Mutations in a minibinder designed against Anae109_0095

The target was the nucleotide-binding protein Anae109_0095 from Anaeromyxobacter.

Target sequence: MPSFDVVSELNLMEVENAFNQARKEILQRFDFKGTSTDLERDKDENVVVKAGSEGRAEAALQVLMEKLAKRGVPLEGLDPQKLEPASGGSVRQLVKLKRGLKQEDAKRIVALMKESGLKVQAAIQGEAVRISGKKKDDLQAAMQAIRTGGLGVPLQFQNFRE

The starting design was a helical minibinder of 79 residues.

Starting sequence: EEEEEEEERYRRREEFYEMYYERYRRFFRAFMEEFERLKEQGADSESFQYLLLYYREQFRRFTEEFEREFERFEEKMRQ

Computed backbone of the complex, before any changes:
Amino acid sequence: MPSFDVVSELNLMEVENAFNQARKEILQRFDFKGTSTDLERDKDENVVVKAGSEGRAEAALQVLMEKLAKRGVPLEGLDPQKLEPASGGSVRQLVKLKRGLKQEDAKRIVALMKESGLKVQAAIQGEAVRISGKKKDDLQAAMQAIRTGGLGVPLQFQNFRE
Amino acid sequence: EEEEEEEERYRRREEFYEMYYERYRRFFRAFMEEFERLKEQGADSESFQYLLLYYREQFRRFTEEFEREFERFEEKMRQ
Repeated sequence: MPSFDVVSELNLMEVENAFNQARKEILQRFDFKGTSTDLERDKDENVVVKAGSEGRAEAALQVLMEKLAKRGVPLEGLDPQKLEPASGGSVRQLVKLKRGLKQEDAKRIVALMKESGLKVQAAIQGEAVRISGKKKDDLQAAMQAIRTGGLGVPLQFQNFRE
Repeated sequence: EEEEEEEERYRRREEFYEMYYERYRRFFRAFMEEFERLKEQGADSESFQYLLLYYREQFRRFTEEFEREFERFEEKMRQ
């Protein structure tokens, strides 16, 4: 039966490269030099912004966003959290990089397929959703509906089967 | 006396940076409001690229102007 998978993949190598470039600029730029401004990675592939002030934290985030974009990392998956106070009067900000379809994203895709009236089946498979159907025209229409469904995460269609 | 002059230079430098970041924060806030609006609208990647391109040039100009002002400030403090 014809099928394809919907995924939300992030090129982790390009993310790491952008992160390193952003850290390099922060260490060298005159307005960060000699401050406690830095970027860290956490175990969940997020970025943590640390700075001595809100202004420097925001500037560091802007540098990160520029490097991500320059490396072709889709920014629609970037999810900066609330800026939080930290020890010694510093600030901290968690920056999530959404990857993989979360359960709510996957459920939204399933709902879109039901709402579409297309003769397709949608099955959640880990961090992907498999769409299957008898007619290629129905699969193509399903892809279009998913592309325009406003999920707010980058999407890729892959693993096409006949 | 030397200590007092060094603390005054430090204080004046921090005032200069504070002025820079006050202006920067307003600018960055405007950028982030547009970024979040695009996310809420489910905008495509091209819309995010346009937004980033526009603000990148504005951030670059702002930073370069501040660097020049800071260099002038540092030169005056050496005199």

The site ran along the target helix bearing E58, Q62, M65 and A69. It was flanked by the R29–D31 loop at one end and by L75, E76, L78 and D79 at the other. All structures and reported effects on binding came from computation, not experiment. Each mutant was compared with the template, meaning the best design up to that point.

Introducing Y to K at position 21 and Y to F at position 24 gave much looser predicted binding. Binder Y21 had hydrogen-bonded to target D31 and lain against G55 and R56, while binder Y24 had covered target A59. The mutant could not be placed reliably. A lysine near target R56 may have been unfavorable, but neither mutation was tested alone.

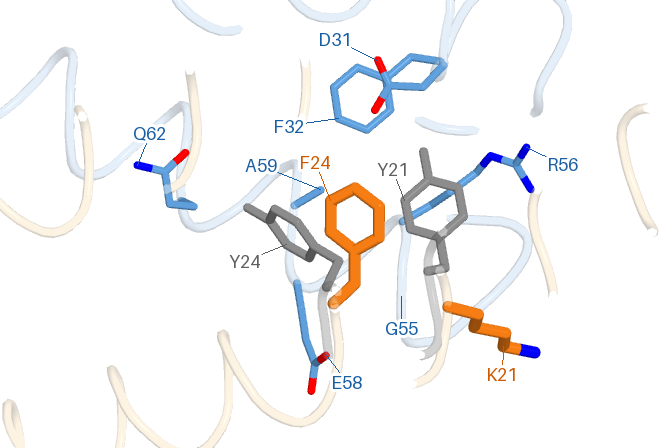
Y to K at position 21 and Y to F at position 24, laid onto the earlier pose near target D31, R56 and A59, with old side chains gray, new ones orange and target residues blue. Here and below, any dashes link polar atoms that lie close in one sampled model; the text follows the consensus of the predictions, so the two can differ.

After F to N at position 28, K to L at position 39 and L to M at position 52, the binder was predicted to bind more loosely. Binder F28 had rested on target E58, L61 and Q62, binder K39 had paired with target D79, and binder L52 had touched target A69 and L75. No dependable pose emerged, perhaps because a ring and a salt bridge were removed together.

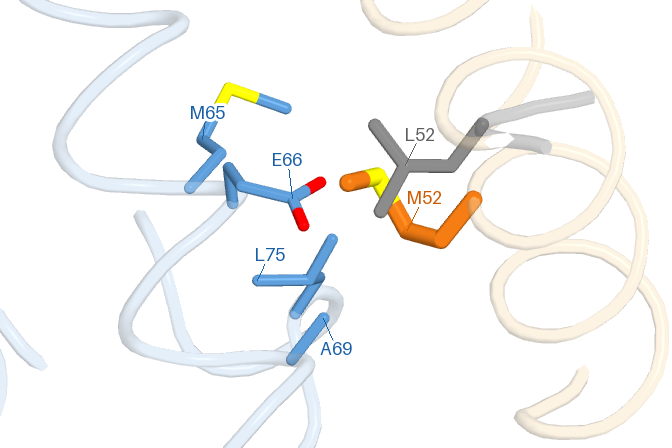
L to M at position 52, near target M65, A69 and L75.

With F to H at position 35, predicted affinity sank below the template's. The phenylalanine had sat against target M65 and L75. Although the mutant's placement was uncertain, this single mutation suggested that a polar ring suited that nonpolar patch poorly.

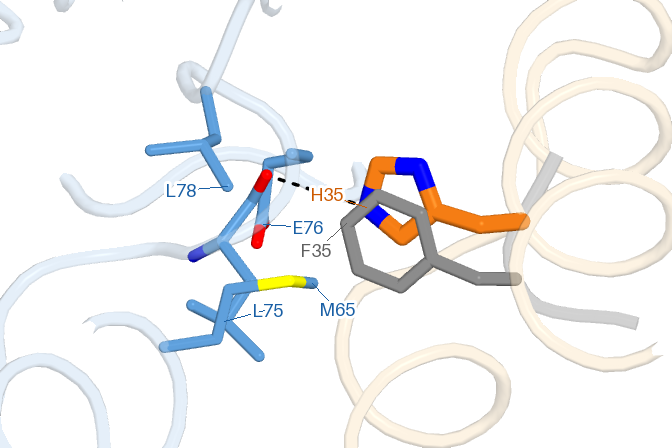
F to H at position 35, near target M65, L75 and L78.

The mutant with F to L at position 31 far outperformed the template in the calculation. The phenylalanine had contacted target M65, whereas leucine only grazed Q62. Elsewhere, binder F35 reached target L78, binder L52 reached target M65, and binder Y24 hydrogen-bonded to target Q62, though binder Y21 lost its bond to the target D31 backbone. The smaller side chain probably let its neighbors settle against the target. This mutant became the template.

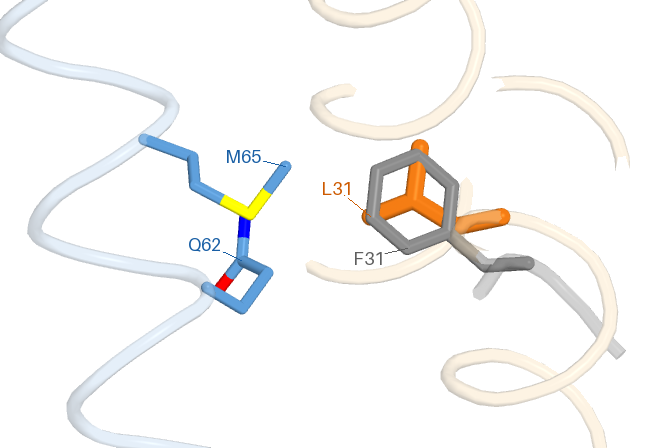
F to L at position 31, near target Q62 and M65.

Predicted binding under Y to F at position 20 was preserved. The tyrosine had made no lasting contact, and phenylalanine merely brushed target D31. Binder Y21 regained its backbone hydrogen bond while binder R25 lost a salt bridge to target E54, possibly an even trade. The template was kept.

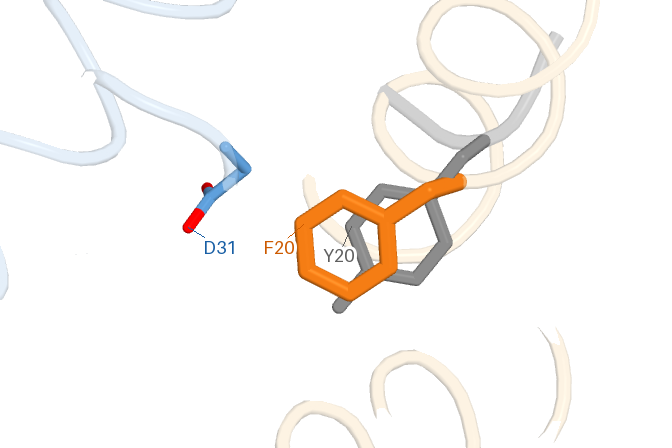
Y to F at position 20, near target D31.

For Y to F at position 17 with Y to H at position 24, computed affinity was raised. Position 17 moved from target D31 and R56 to F30 and D31, a plausible setting for a nonpolar ring. Binder H24 stayed on target A59 but gave up the tyrosine's bond to Q62. Binder Y21 recovered its bond to the target D31 backbone, while binder R56 came close to the like-charged target K70. Neither mutation could be credited separately, and both entered the template.

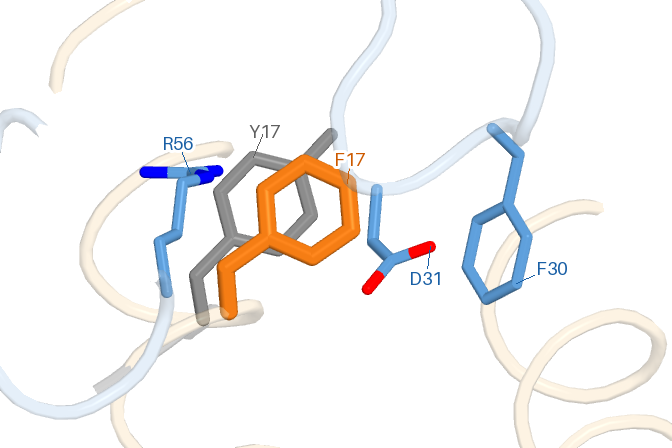
Y to F at position 17, near target F30, D31 and R56.

Introducing Y to L at position 21, G to Y at position 42 and Q to I at position 49 loosened predicted binding greatly, leaving no credible pose. Leucine could not reproduce the side-chain hydrogen bonds of binder Y21 to target D31 and R56, nor isoleucine that of binder Q49 to the target V73 backbone. Tyrosine also added bulk where binder G42 had skimmed target R147, T148 and G150. Any of these might have contributed.

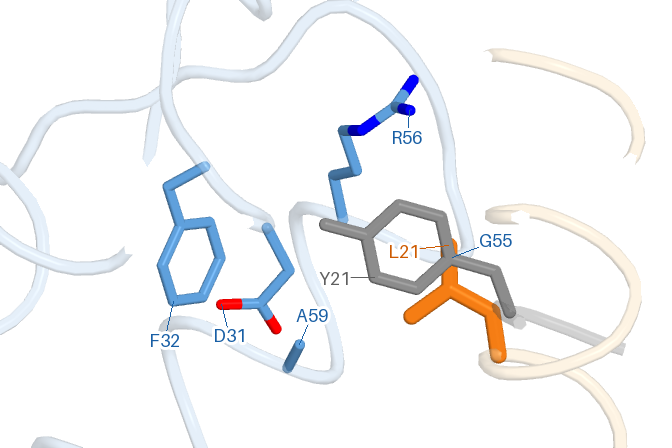
Y to L at position 21, near target D31, G55 and R56.

After Q to K at position 49, the binder was expected to bind about as before, and the template stood. Lysine lost the hydrogen bond to the target V73 backbone and only brushed A69, so that bond apparently mattered little.

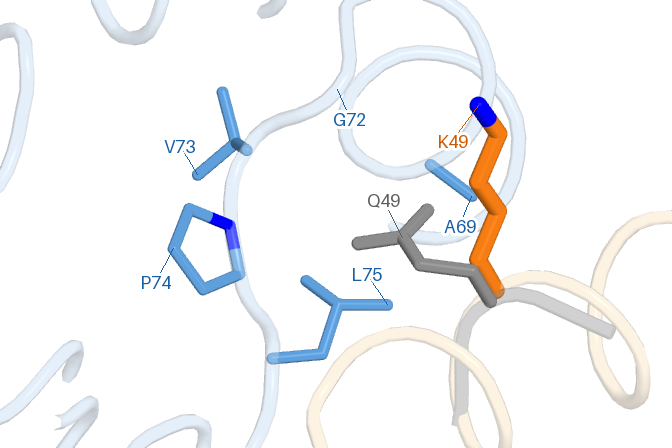
Q to K at position 49, near target A69 and V73.

With F to Q at position 28, K to R at position 39 and Q to S at position 49, modelled affinity fell far below the template's. Binder Q28 hydrogen-bonded to target Q62 but left E58 and L61. Binder R39 lacked the lysine's links to target L78 and D79, and binder S49 made no stable contact. The pose shifted, taking binder F35 off target M65. Loss of the ring at position 28 was a plausible cause, though it was not isolated.

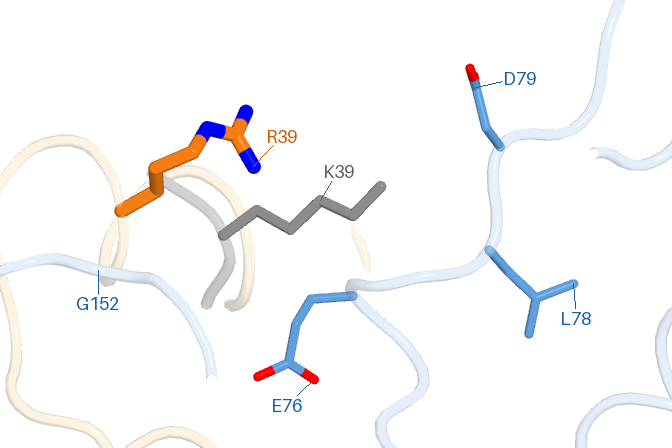
K to R at position 39, near target L78, D79 and G152.

The mutant with Y to S at position 55 was predicted to perform like the template and was not adopted. Neither side chain engaged the target persistently.

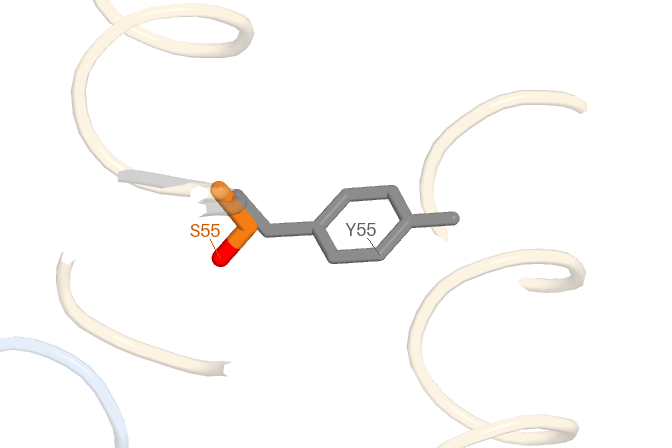
Y to S at position 55, with no target residue close enough to be drawn.

Predicted binding under L to V at position 52, R to G at position 56 and E to Q at position 67 was improved. Valine retained the contacts with target M65, A69 and L75, and glutamine stayed on target F30. Glycine gave up a salt bridge to target E66 but removed the positive charge beside target K70. Binder L53 now lay against K70, binder Q49 hydrogen-bonded to the target A69 backbone, and binder Y20 to target D31. Less bulk and less repulsion may have allowed a closer fit. All three mutations joined the template, their individual shares unknown.

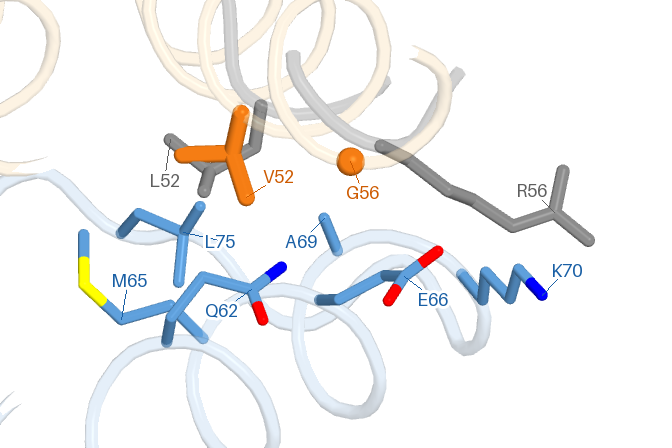
L to V at position 52 and R to G at position 56, near target M65, E66, A69, K70 and L75.

For Q to S at position 41, computed affinity was neither raised nor lowered. Only a glancing contact with target T148 disappeared, and the template was retained.

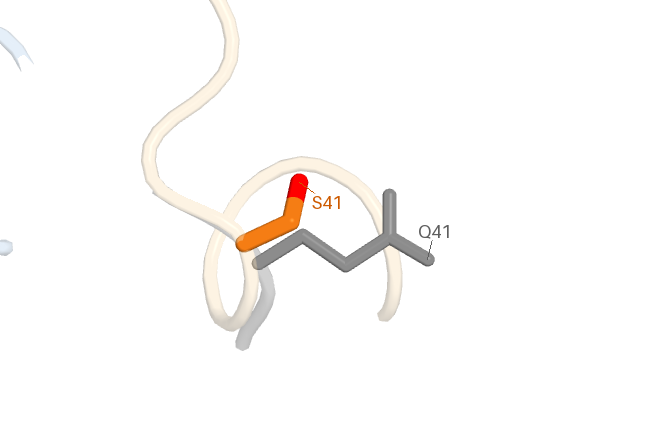
Q to S at position 41, with no target residue close enough to be drawn.

Introducing F to Y at position 70 left predicted binding steady and the template in place. Both rings rested on target F30, and the hydroxyl apparently added nothing.

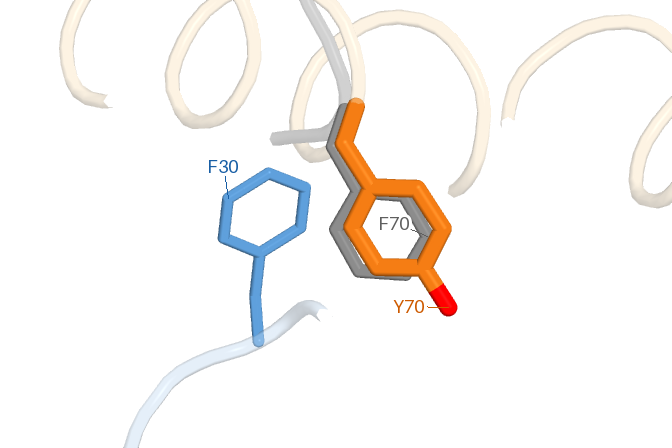
F to Y at position 70, near target F30.

After F to P at position 28 and F to Y at position 59, the binder was expected to bind more loosely. Binder Y59 remained on target Q62, but binder P28 touched only target E58, abandoning L61 and Q62. Binder Y20 and Y21 also lost hydrogen bonds to the target. Proline both removed the aromatic ring and risked distorting the helix, making it the likelier cause.

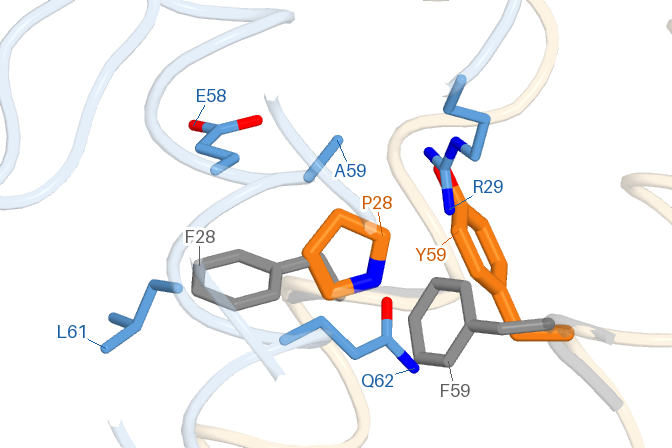
F to P at position 28 and F to Y at position 59, near target E58, L61 and Q62.

With Y to M at position 20, K to R at position 39 and F to E at position 70, predicted affinity stayed about level with the template's. Methionine traded hydrogen bonds to target R29 and D31 for packing on F30 and D31, and glutamate still touched F30. This time arginine kept the bond to the target L78 backbone and the salt bridge to D79, so either basic residue could apparently serve. None was carried forward.

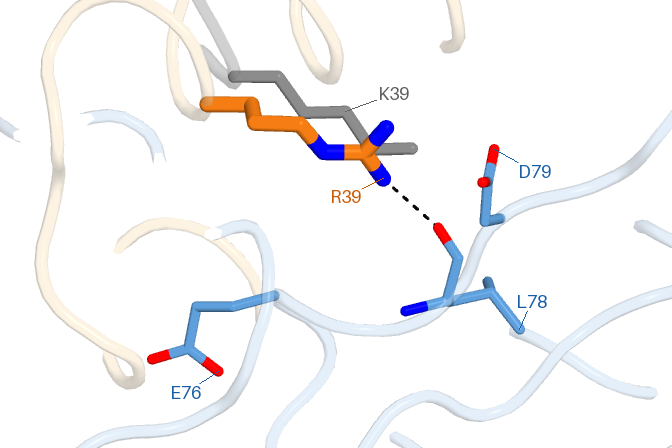
K to R at position 39, near target L78 and D79.

The mutant with Y to M at position 20 and Y to G at position 21 was computed to perform like the template, which was kept. Both positions lost their contacts, including hydrogen bonds to target R29, D31 and R56. The contacts did not explain this tolerance. Binder Y21 was evidently dispensable here, so its loss alone need not have caused the earlier setbacks.

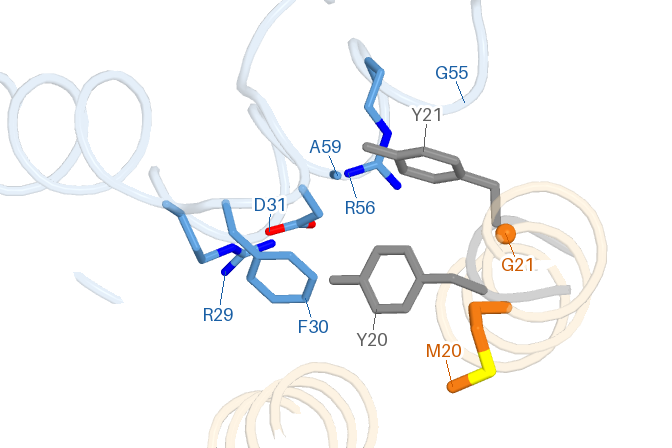
Y to M at position 20 and Y to G at position 21, near target R29, D31 and R56.

The best design carried F17, H24, L31, V52, G56 and Q67. It had a confidently modelled interface and was predicted to bind far better than the starting design.

Final sequence: EEEEEEEERYRRREEFFEMYYERHRRFFRALMEEFERLKEQGADSESFQYLVLYYGEQFRRFTEEFQREFERFEEKMRQ

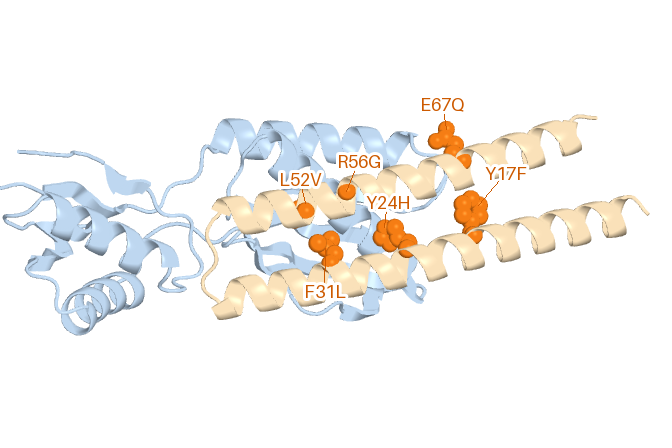
The final complex, with the target pale blue, the binder pale orange and side chains that differ from the start as orange spheres.

Overall, the predictions favored nonpolar cover of target M65 and L75, supplied by binder F35 and V52, and a phenylalanine at binder position 28 across target L61 and Q62. They disfavored histidine at position 35 and every mutant that replaced F28, although F28 was never changed alone. Beside this core, leucine was clearly preferred to the bulkier phenylalanine at binder position 31.

At the edges, the favored designs kept a basic residue at binder position 39 facing target D79 and gained F17 against target F30 and H24 over target A59. They also had a small, uncharged residue at binder position 56 near target K70. Support for these choices came only from combined mutations. Binder positions 20, 41, 49, 55 and 70 tolerated substitution, and position 21 accepted glycine, whereas mutants with lysine or leucine there fared poorly. The predictions thus favored a snug nonpolar center, free of excess bulk, over the preservation of every peripheral hydrogen bond.